Designing a minibinder for a helical patch on flavodoxin

The surface of flavodoxin covered by this binder is a largely hydrophobic helical stretch presenting Phe43, Met44, Leu47, Trp48, Met54 and Met55. The small Gly50 and Ser51 lie among these larger side chains, while Ser40, Lys56, Lys57 and Trp83 border them from loops.

The target sequence is: MKAIVVYYSFEGNTKLIAQTISNTIDADIEELKPKKEIESKGFMKYLWGGSQVMMKKSPELFPLNKNAEDYDIIFIGTPIWAWTYAPPIRTFLENSNISNKKIALFSCHEGQNGKTFSHFKDKLKNNIFLGEIDFFAPLKSNKEISVTQAKDWAKEMLTKAK

The starting design, an 85-residue minibinder, is: DPQHEEDLEDAKELQGFLSRIIKLVAAKAPASVSRDDWKTFESAHKQIMKLLDEGTPVKDPRLEALVIKLLKAAEAIDDKVEAAQ

Structure prediction before any mutation:
Amino acid sequence: MKAIVVYYSFEGNTKLIAQTISNTIDADIEELKPKKEIESKGFMKYLWGGSQVMMKKSPELFPLNKNAEDYDIIFIGTPIWAWTYAPPIRTFLENSNISNKKIALFSCHEGQNGKTFSHFKDKLKNNIFLGEIDFFAPLKSNKEISVTQAKDWAKEMLTKAK
Amino acid sequence: DPQHEEDLEDAKELQGFLSRIIKLVAAKAPASVSRDDWKTFESAHKQIMKLLDEGTPVKDPRLEALVIKLLKAAEAIDDKVEAAQ
């Protein structure tokens, strides 16, 4: 049974969780890298990011090294922007033909998860959803707890997939 | 028409988001911010709302260009607020 972790990370929170999952279950890993990143700092980064979400932008990504369609279990990770998944995830979902796969979802945020997981399920209807988990600001607070939770959750998802 | 209803919902979401931006920028901008900075911000906002009221899809390049203009104006106001402190 082959597993992959596909994620986008802006400030490193989602990357920490994705790397933890990949290392725990020996899964392949793929970072979604948009060709243009938001350069603004502080408050303005949220306004730029939220506007791209609201305009339904699908930013161009650098070429992927892995094809998620070749895997049996796909972990998908995102920060929460404007109460949903970030625009690079939209590009990934639009460019992928993921069907009949086992999906596990994770998110990182500094407030609330919003409609993120329901939006994933709407885009990935023809798949089996193993579970979802959200993390509050793992780099800023509760890093050790978040890493432990990610390890335990990843093992649980792998067990459900069998 | 399901596509038309989706476009209307998307437009309402963008309008709501931009309304929150306007309130936040207005709350940050003390009297020291110049009228020219505000003119650029308000002009972009009015043009965006006009396009959305006319049924322009949120993906339209004209709308994107105006939102970029709005956010650059907001950055200029934000930078001047921080420099004044």
């Amino acid at each position: 049974m082959k597993a992959i972790v596909v994620y986008y990370s802006f400030e490193g929170n989602t990357k920490l969780i994705a790397q933890t999952i990949s290392n725990t279950i020996d899964a392949d890993i793929e970072e979604l890298k948009p060709k243009k990143e938001i350069e603004s700092k502080g408050f303005m980064k949220y306004l730029w990011g939220g506007s791209q979400v609201m305009m339904k932008k699908s930013p161009e990504l650098f070429p992927l090294n892995k094809n998620a369609e070749d895997y049996d279990i796909i972990f998908i990770g995102t920060p929460i922007w404007a109460w949903t998944y970030a625009p690079p995830i939209r590009t990934f979902l639009e460019n992928s033909n993921i069907s009949n796969k086992k999906i596990a979802l994770f998110s990182c945020h500094e407030g609330q998860n919003g409609k993120t997981f329901s939006h994933f399920k709407d885009k990935l209807k023809n798949n089996i959803f193993l579970g979802e988990i959200d993390f509050f600001a793992p780099l800023k607070s509760n890093k050790e707890i978040s890493v432990t939770q990610a390890k335990d959750w990843a093992k649980e998802m792998l067990t459900k997939a069998k | 028409d399901p596509q038309h209803e989706e476009d209307l919902e998307d437009a309402k979401e963008l309008q709501g988001f931009l309304s929150r931006i306007i309130k936040l920028v207005a709350a940050k901008a003390p009297a020291s911010v110049s009228r020219d900075d505000w003119k650029t911000f308000e002009s972009a906002h009015k043009q965006i709302m006009k396009l959305l009221d006319e049924g322009t899809p949120v993906k339209d390049p004209r709308l994107e260009a105006l939102v970029i203009k709005l956010l650059k104006a907001a950055e200029a106001i934000d930078d001047k607020v921080e420099a004044a402190q």

The binder meets the patch with its first and third helices and a loop. All structures and outcomes here are computed rather than measured, with each effect judged from a prediction of the interface. Each variant is made from, and compared with, the best design so far, called the template.

The first variant combines Phe17His in helix 1 with Glu64Lys and Glu75Tyr in helix 3. In the template, Phe17 rests on the target's Leu47, Gly50, Ser51 and Met54. Glu64 touches target Met55 and forms a salt bridge with Lys57, while Glu75 hydrogen bonds to target Ser40 and Trp48 and lies against Met44 and Trp48. The result is a large predicted loss. No reliable bound arrangement emerges, so there are no new contacts to interpret, and the loss cannot be assigned to one replacement.

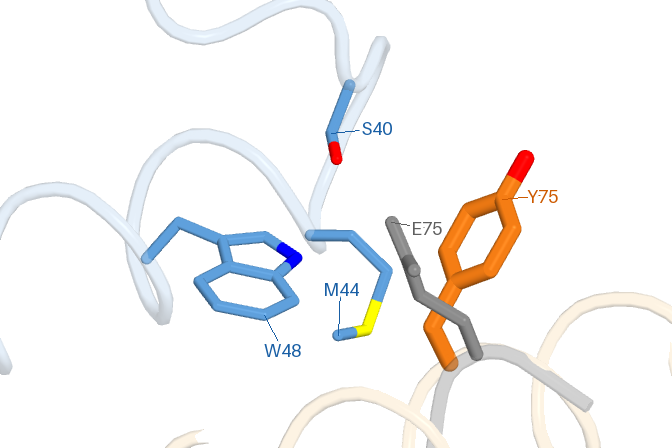
Glu75Tyr, laid onto the template's pose, is shown near target Ser40, Met44 and Trp48, with the old side chain gray, the new one orange and target residues blue. In every panel, a dashed line is a polar contact in that particular model; the text follows the consensus of the predictions, so the two can differ.

Leu71Ile alters a helix 3 leucine that sits against the target's Leu47 and Trp48. It is expected to hurt. Isoleucine keeps only the Trp48 contact, and the binder's Ala74 loses target Met44. Branching closer to the backbone probably leaves the side chain the wrong shape to span both partners.

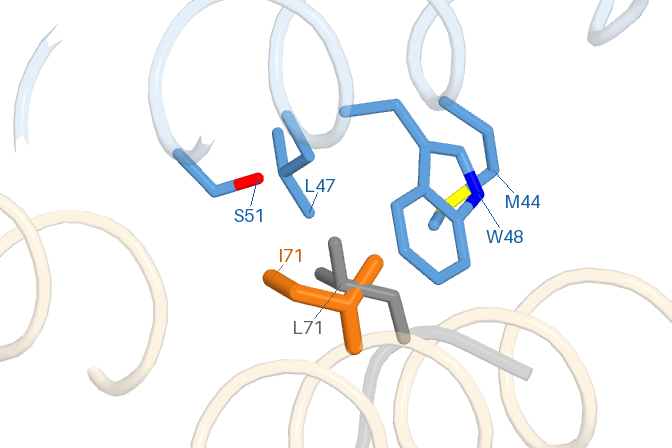
Leu71Ile is shown with target Met44, Leu47, Trp48 and Ser51.

Glu75Leu puts a hydrophobic residue in place of the glutamate that hydrogen bonds to target Ser40 and Trp48. This is predicted to diminish binding greatly. Leucine touches only Met44 and cannot accept hydrogen bonds, which suggests that these polar links are an important anchor beside the hydrophobic patch.

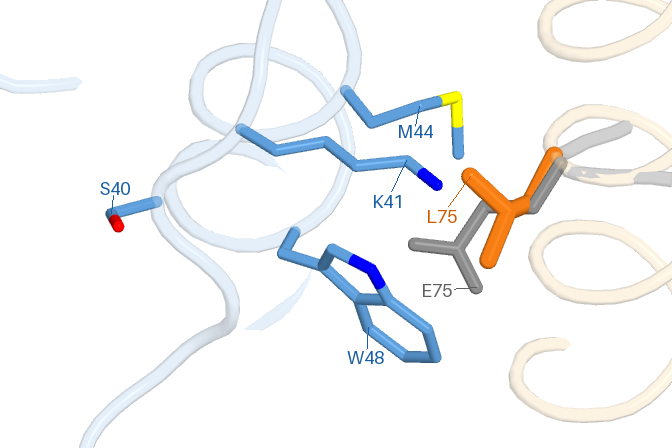
Glu75Leu is shown with target Ser40, Lys41, Met44 and Trp48.

Glu75Asp shortens the same Ser40 and Trp48 partner by one carbon. Predicted binding is essentially unchanged. Aspartate still touches and hydrogen bonds to target Trp48, although it misses Ser40 and Met44, and the binder's Glu13 loses its salt bridge to target Lys56. Set beside the leucine result, this points to the carboxylate's interaction with Trp48 as the part that matters most.

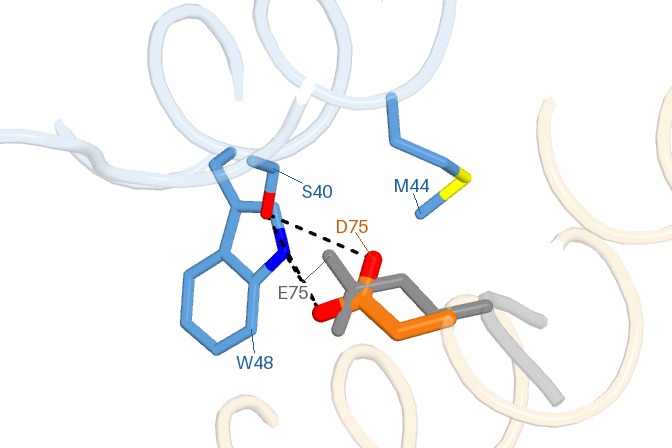
Glu75Asp is shown with target Ser40, Met44 and Trp48.

Glu64Lys, now alone, reverses the charge of the residue that touches target Met55 and pairs with Lys57. The variant is expected to be a weaker binder. The Met55 contact survives but the salt bridge does not, and two neighboring positive charges may repel. The loss is smaller than in the first variant, so the other replacements there probably contributed.

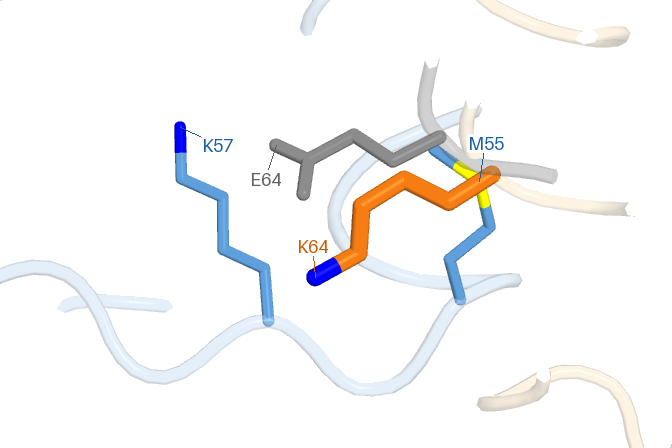
Glu64Lys is shown with target Met55 and Lys57.

Leu71Tyr brings an aromatic ring to the position facing target Leu47 and Trp48. A predicted loss follows. Tyrosine keeps both partners and adds Ile38 and Met44, and binder Val25 reaches target Phe43. However, the binder gives up the links from Lys72 to target Trp48, Glu75 to Ser40, and Glu13 to Lys56. The larger ring seems to win its contacts at the expense of its neighbors.

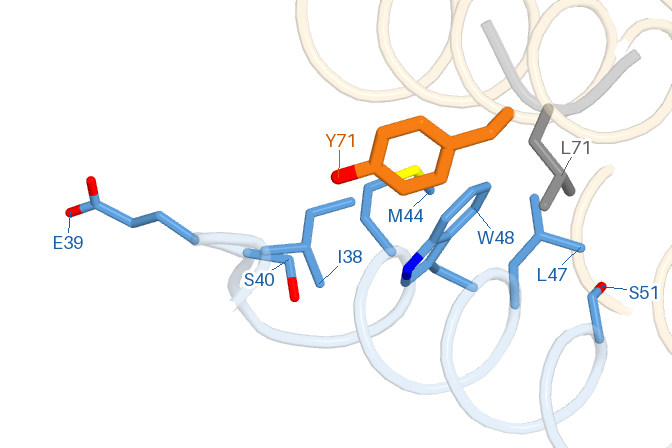
Leu71Tyr is shown among target residues including Ile38, Ser40, Met44, Leu47 and Trp48.

Lys28Arg exchanges one basic residue for another where helix 1 meets target Phe43. The predicted effect is neutral. Arginine rests on the same ring, and either long side chain apparently serves.

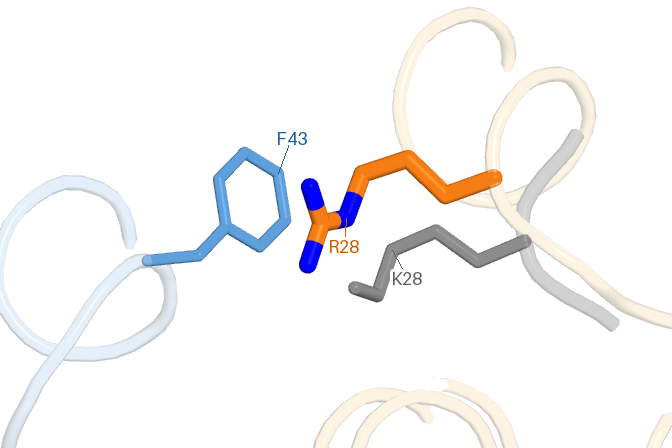
Lys28Arg is shown with target Phe43.

Gln15Tyr replaces a helix 1 glutamine that has no consistent contact with the target. It is expected to help, and this variant becomes the template. Tyrosine lies against target Ser51 and hydrogen bonds to it, and the binder shifts its position. Binder Glu6 now forms a salt bridge with target Lys115 and Asp7 meets target Lys56, while Asp10 and Glu13 lose their bridges to Lys56. The gain may reflect both the new contact and the new seating.

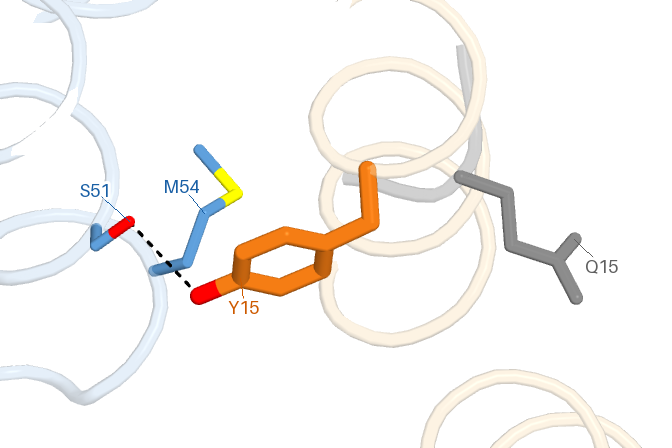
Gln15Tyr is shown with target Ser51 and Met54, with the old binder laid onto the new pose.

Val58Phe enlarges a binder loop residue that touches target Lys56 in the template. The replacement is predicted to diminish binding. Phenylalanine meets Met54 instead, and although a few contacts appear elsewhere, the binder's Asp7, Leu14 and Tyr15 lose their packing against target Lys56, Met54 and Ser51, respectively. The ring may compete with helix 1 for room around Met54.

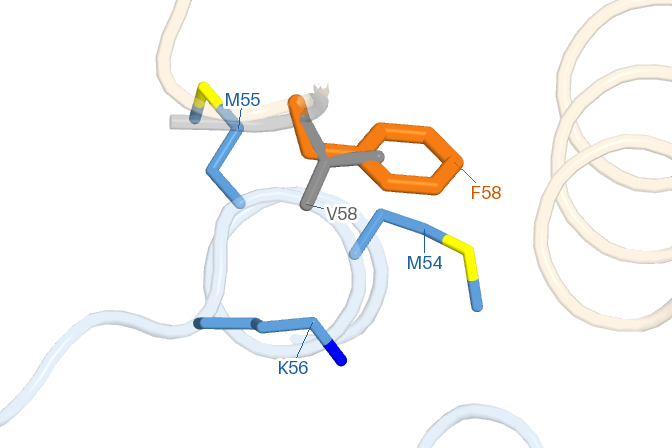
Val58Phe is shown with target Met54, Met55 and Lys56.

The next variant joins Glu6Leu, Glu64Asp and Leu71Arg. In the template, Glu6 pairs with target Lys115 and hydrogen bonds to His119, Glu64 pairs with Lys57, and Leu71 covers Leu47 and Trp48. This is expected to be a far weaker binder, and the prediction finds no dependable placement for it. Forcing a charge onto the hydrophobic patch while disturbing the salt bridges is a plausible cause, but the effects cannot be separated.

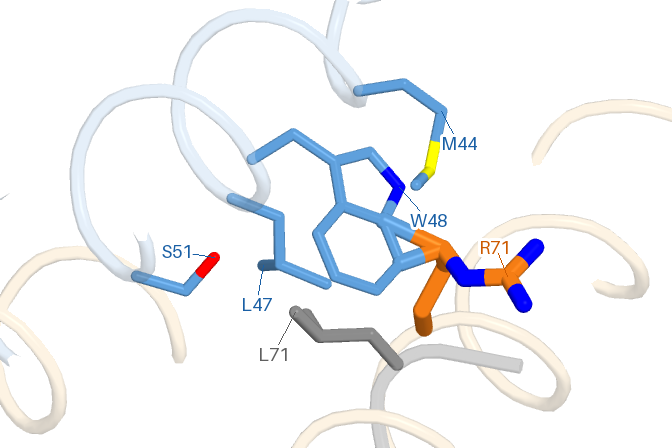
Leu71Arg is shown with target Met44, Leu47, Trp48 and Ser51.

Leu14Phe changes a helix 1 leucine that touches target Gly50 and Met54. It brings a predicted gain and joins Tyr15 in the template. Phenylalanine keeps those partners and extends to Leu47, Ser51 and Trp83. Binder Tyr15 loses its hydrogen bond to Ser51 but gains Met54, and Val58 leaves target Lys56. Because Gly50 has no side chain, it likely leaves a hollow that a ring fills better than leucine does.

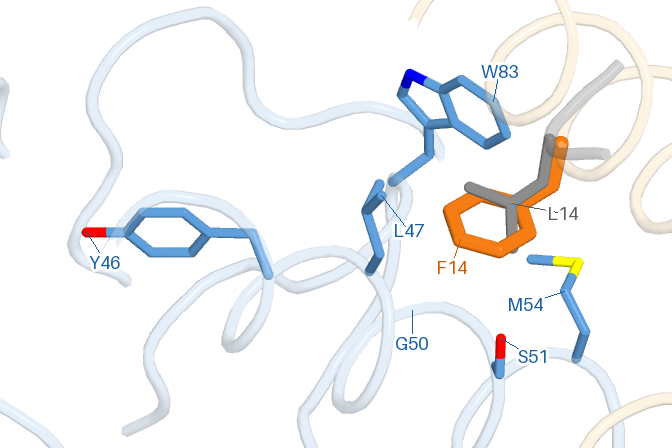
Leu14Phe is shown with target Tyr46, Leu47, Gly50, Ser51, Met54 and Trp83.

Asp10Glu, Glu75Arg and Asp78Pro come together. Asp10 touches target Met54 and pairs with Lys115, Glu75 bonds to Ser40 and Trp48, and Asp78, in helix 3, meets Phe43. The combination is expected to hurt. Glu10 pairs with target Lys56 instead, Arg75 only grazes Met44, Pro78 stays on Phe43, and binder Ala74 loses Met44. Losing the carboxylate at 75 is a likely cause given the earlier variants, though proline may also strain the helix.

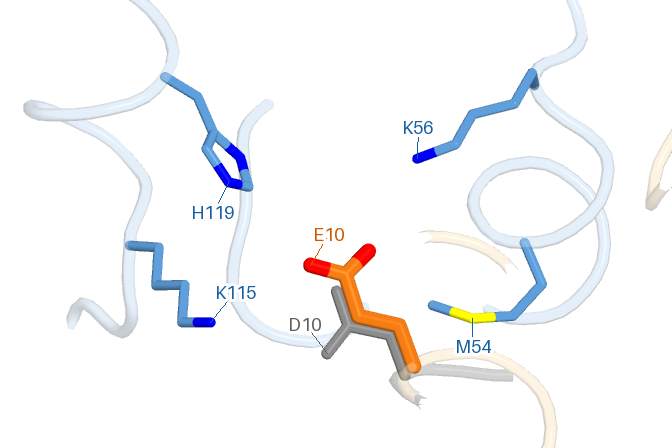
Asp10Glu is shown with target Met54, Lys56, Lys115 and His119.

Gln3His, Asp10Met and Phe14Trp all lie in helix 1. Gln3 merely brushes target Lys56, Asp10 meets Met54 and Lys115, and Phe14 covers the area around Gly50. Together they are predicted to boost binding, and all three enter the template. His3 hydrogen bonds to target Asp122, and Met10 lies against Met54 and His119. Trp14 retains the phenylalanine's contacts, adds Ala82 and hydrogen bonds to Ser51, while binder Val58 regains target Lys56. An indole offers both a broad surface and a hydrogen bond donor, which plausibly suits this site, but any of the three may contribute.

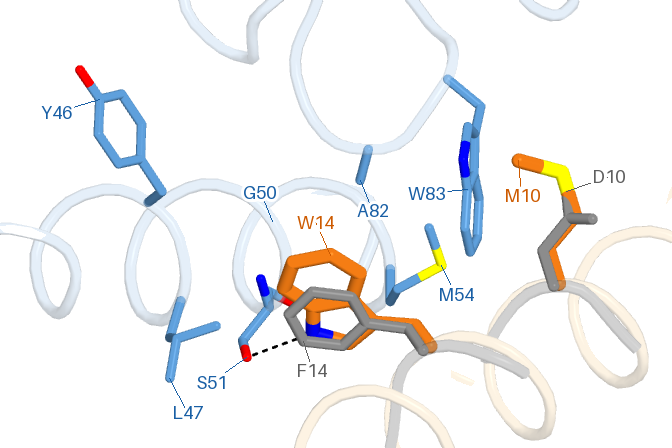
Phe14Trp and Asp10Met are shown with target residues including Leu47, Gly50, Ser51, Met54, Ala82 and Trp83.

Asp7Ala trims a helix 1 aspartate that forms a salt bridge with target Lys56. Little or no change is predicted, and the template keeps Asp7. Alanine hardly reaches the lysine, and binder Asp78 loses a contact with target Met44. This salt bridge seems to add little, perhaps because water competes for both charges.

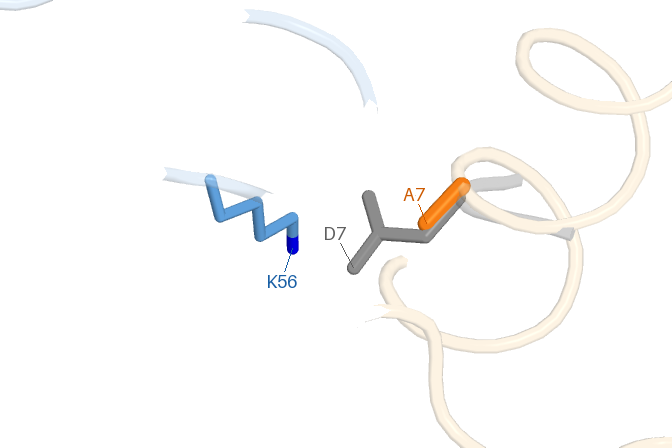
Asp7Ala is shown with target Lys56.

Another variant makes Met10Asp, Trp14Tyr and Tyr15Ile. Met10 touches target Met54 and His119, Trp14 stretches from Leu47 across to Ala82 and Trp83, and Tyr15 rests on Met54. The outcome is a predicted loss. Asp10 recovers the bridge to target Lys115, and Ile15 stays on Met54. Tyr14 hydrogen bonds to the target backbone and still covers Gly50 but misses Ala82 and Trp83, and binder Leu18 loses target Leu47. Reduced hydrophobic coverage is a reasonable explanation, though no single replacement is isolated.

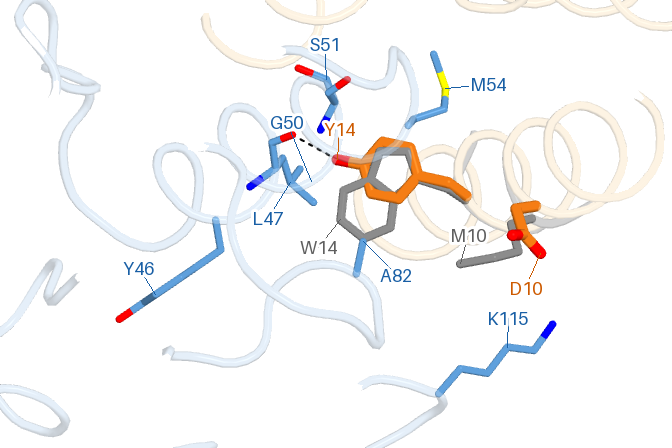
Trp14Tyr and Met10Asp are shown with target residues including Leu47, Gly50, Ser51, Met54, Ala82 and Lys115.

The best design overall carries Gln3His, Asp10Met, Leu14Trp and Gln15Tyr. Its interface is confidently modelled, and it is expected to be a much stronger binder than the starting design.

Its sequence is: DPHHEEDLEMAKEWYGFLSRIIKLVAAKAPASVSRDDWKTFESAHKQIMKLLDEGTPVKDPRLEALVIKLLKAAEAIDDKVEAAQ

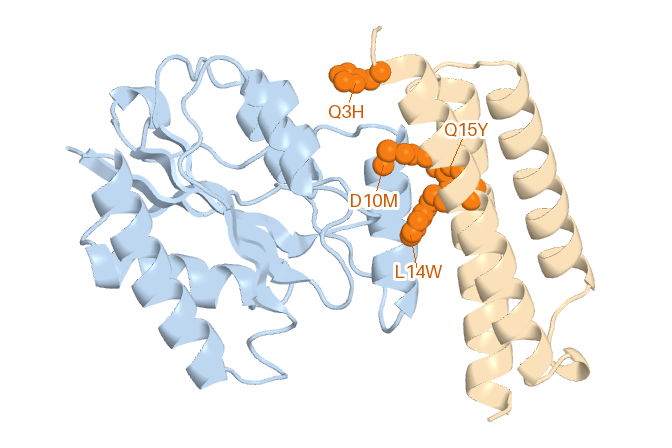
The whole final complex is shown with the target pale blue, the binder pale orange and the side chains that differ from the start as orange spheres.

Against this target, the predictions favor a large aromatic residue at binder position 14, covering target Gly50 and Ser51 and reaching Trp83, with tyrosine beside it at 15. Phenylalanine at 14 is favored over leucine, and tryptophan does better still in company with Met10 and His3, which reach target His119 and Asp122. On helix 3 they favor leucine at 71 against target Leu47 and Trp48, glutamate or aspartate at 75 to hydrogen bond with Trp48, and glutamate at 64 opposite Lys57. Binder positions 7 and 28 tolerate the replacements tried. The changes to avoid, by these predictions, are removing the carboxylate at 75, reversing the charge at 64, reshaping or enlarging the leucine at 71, and putting a bulky ring in the loop at 58.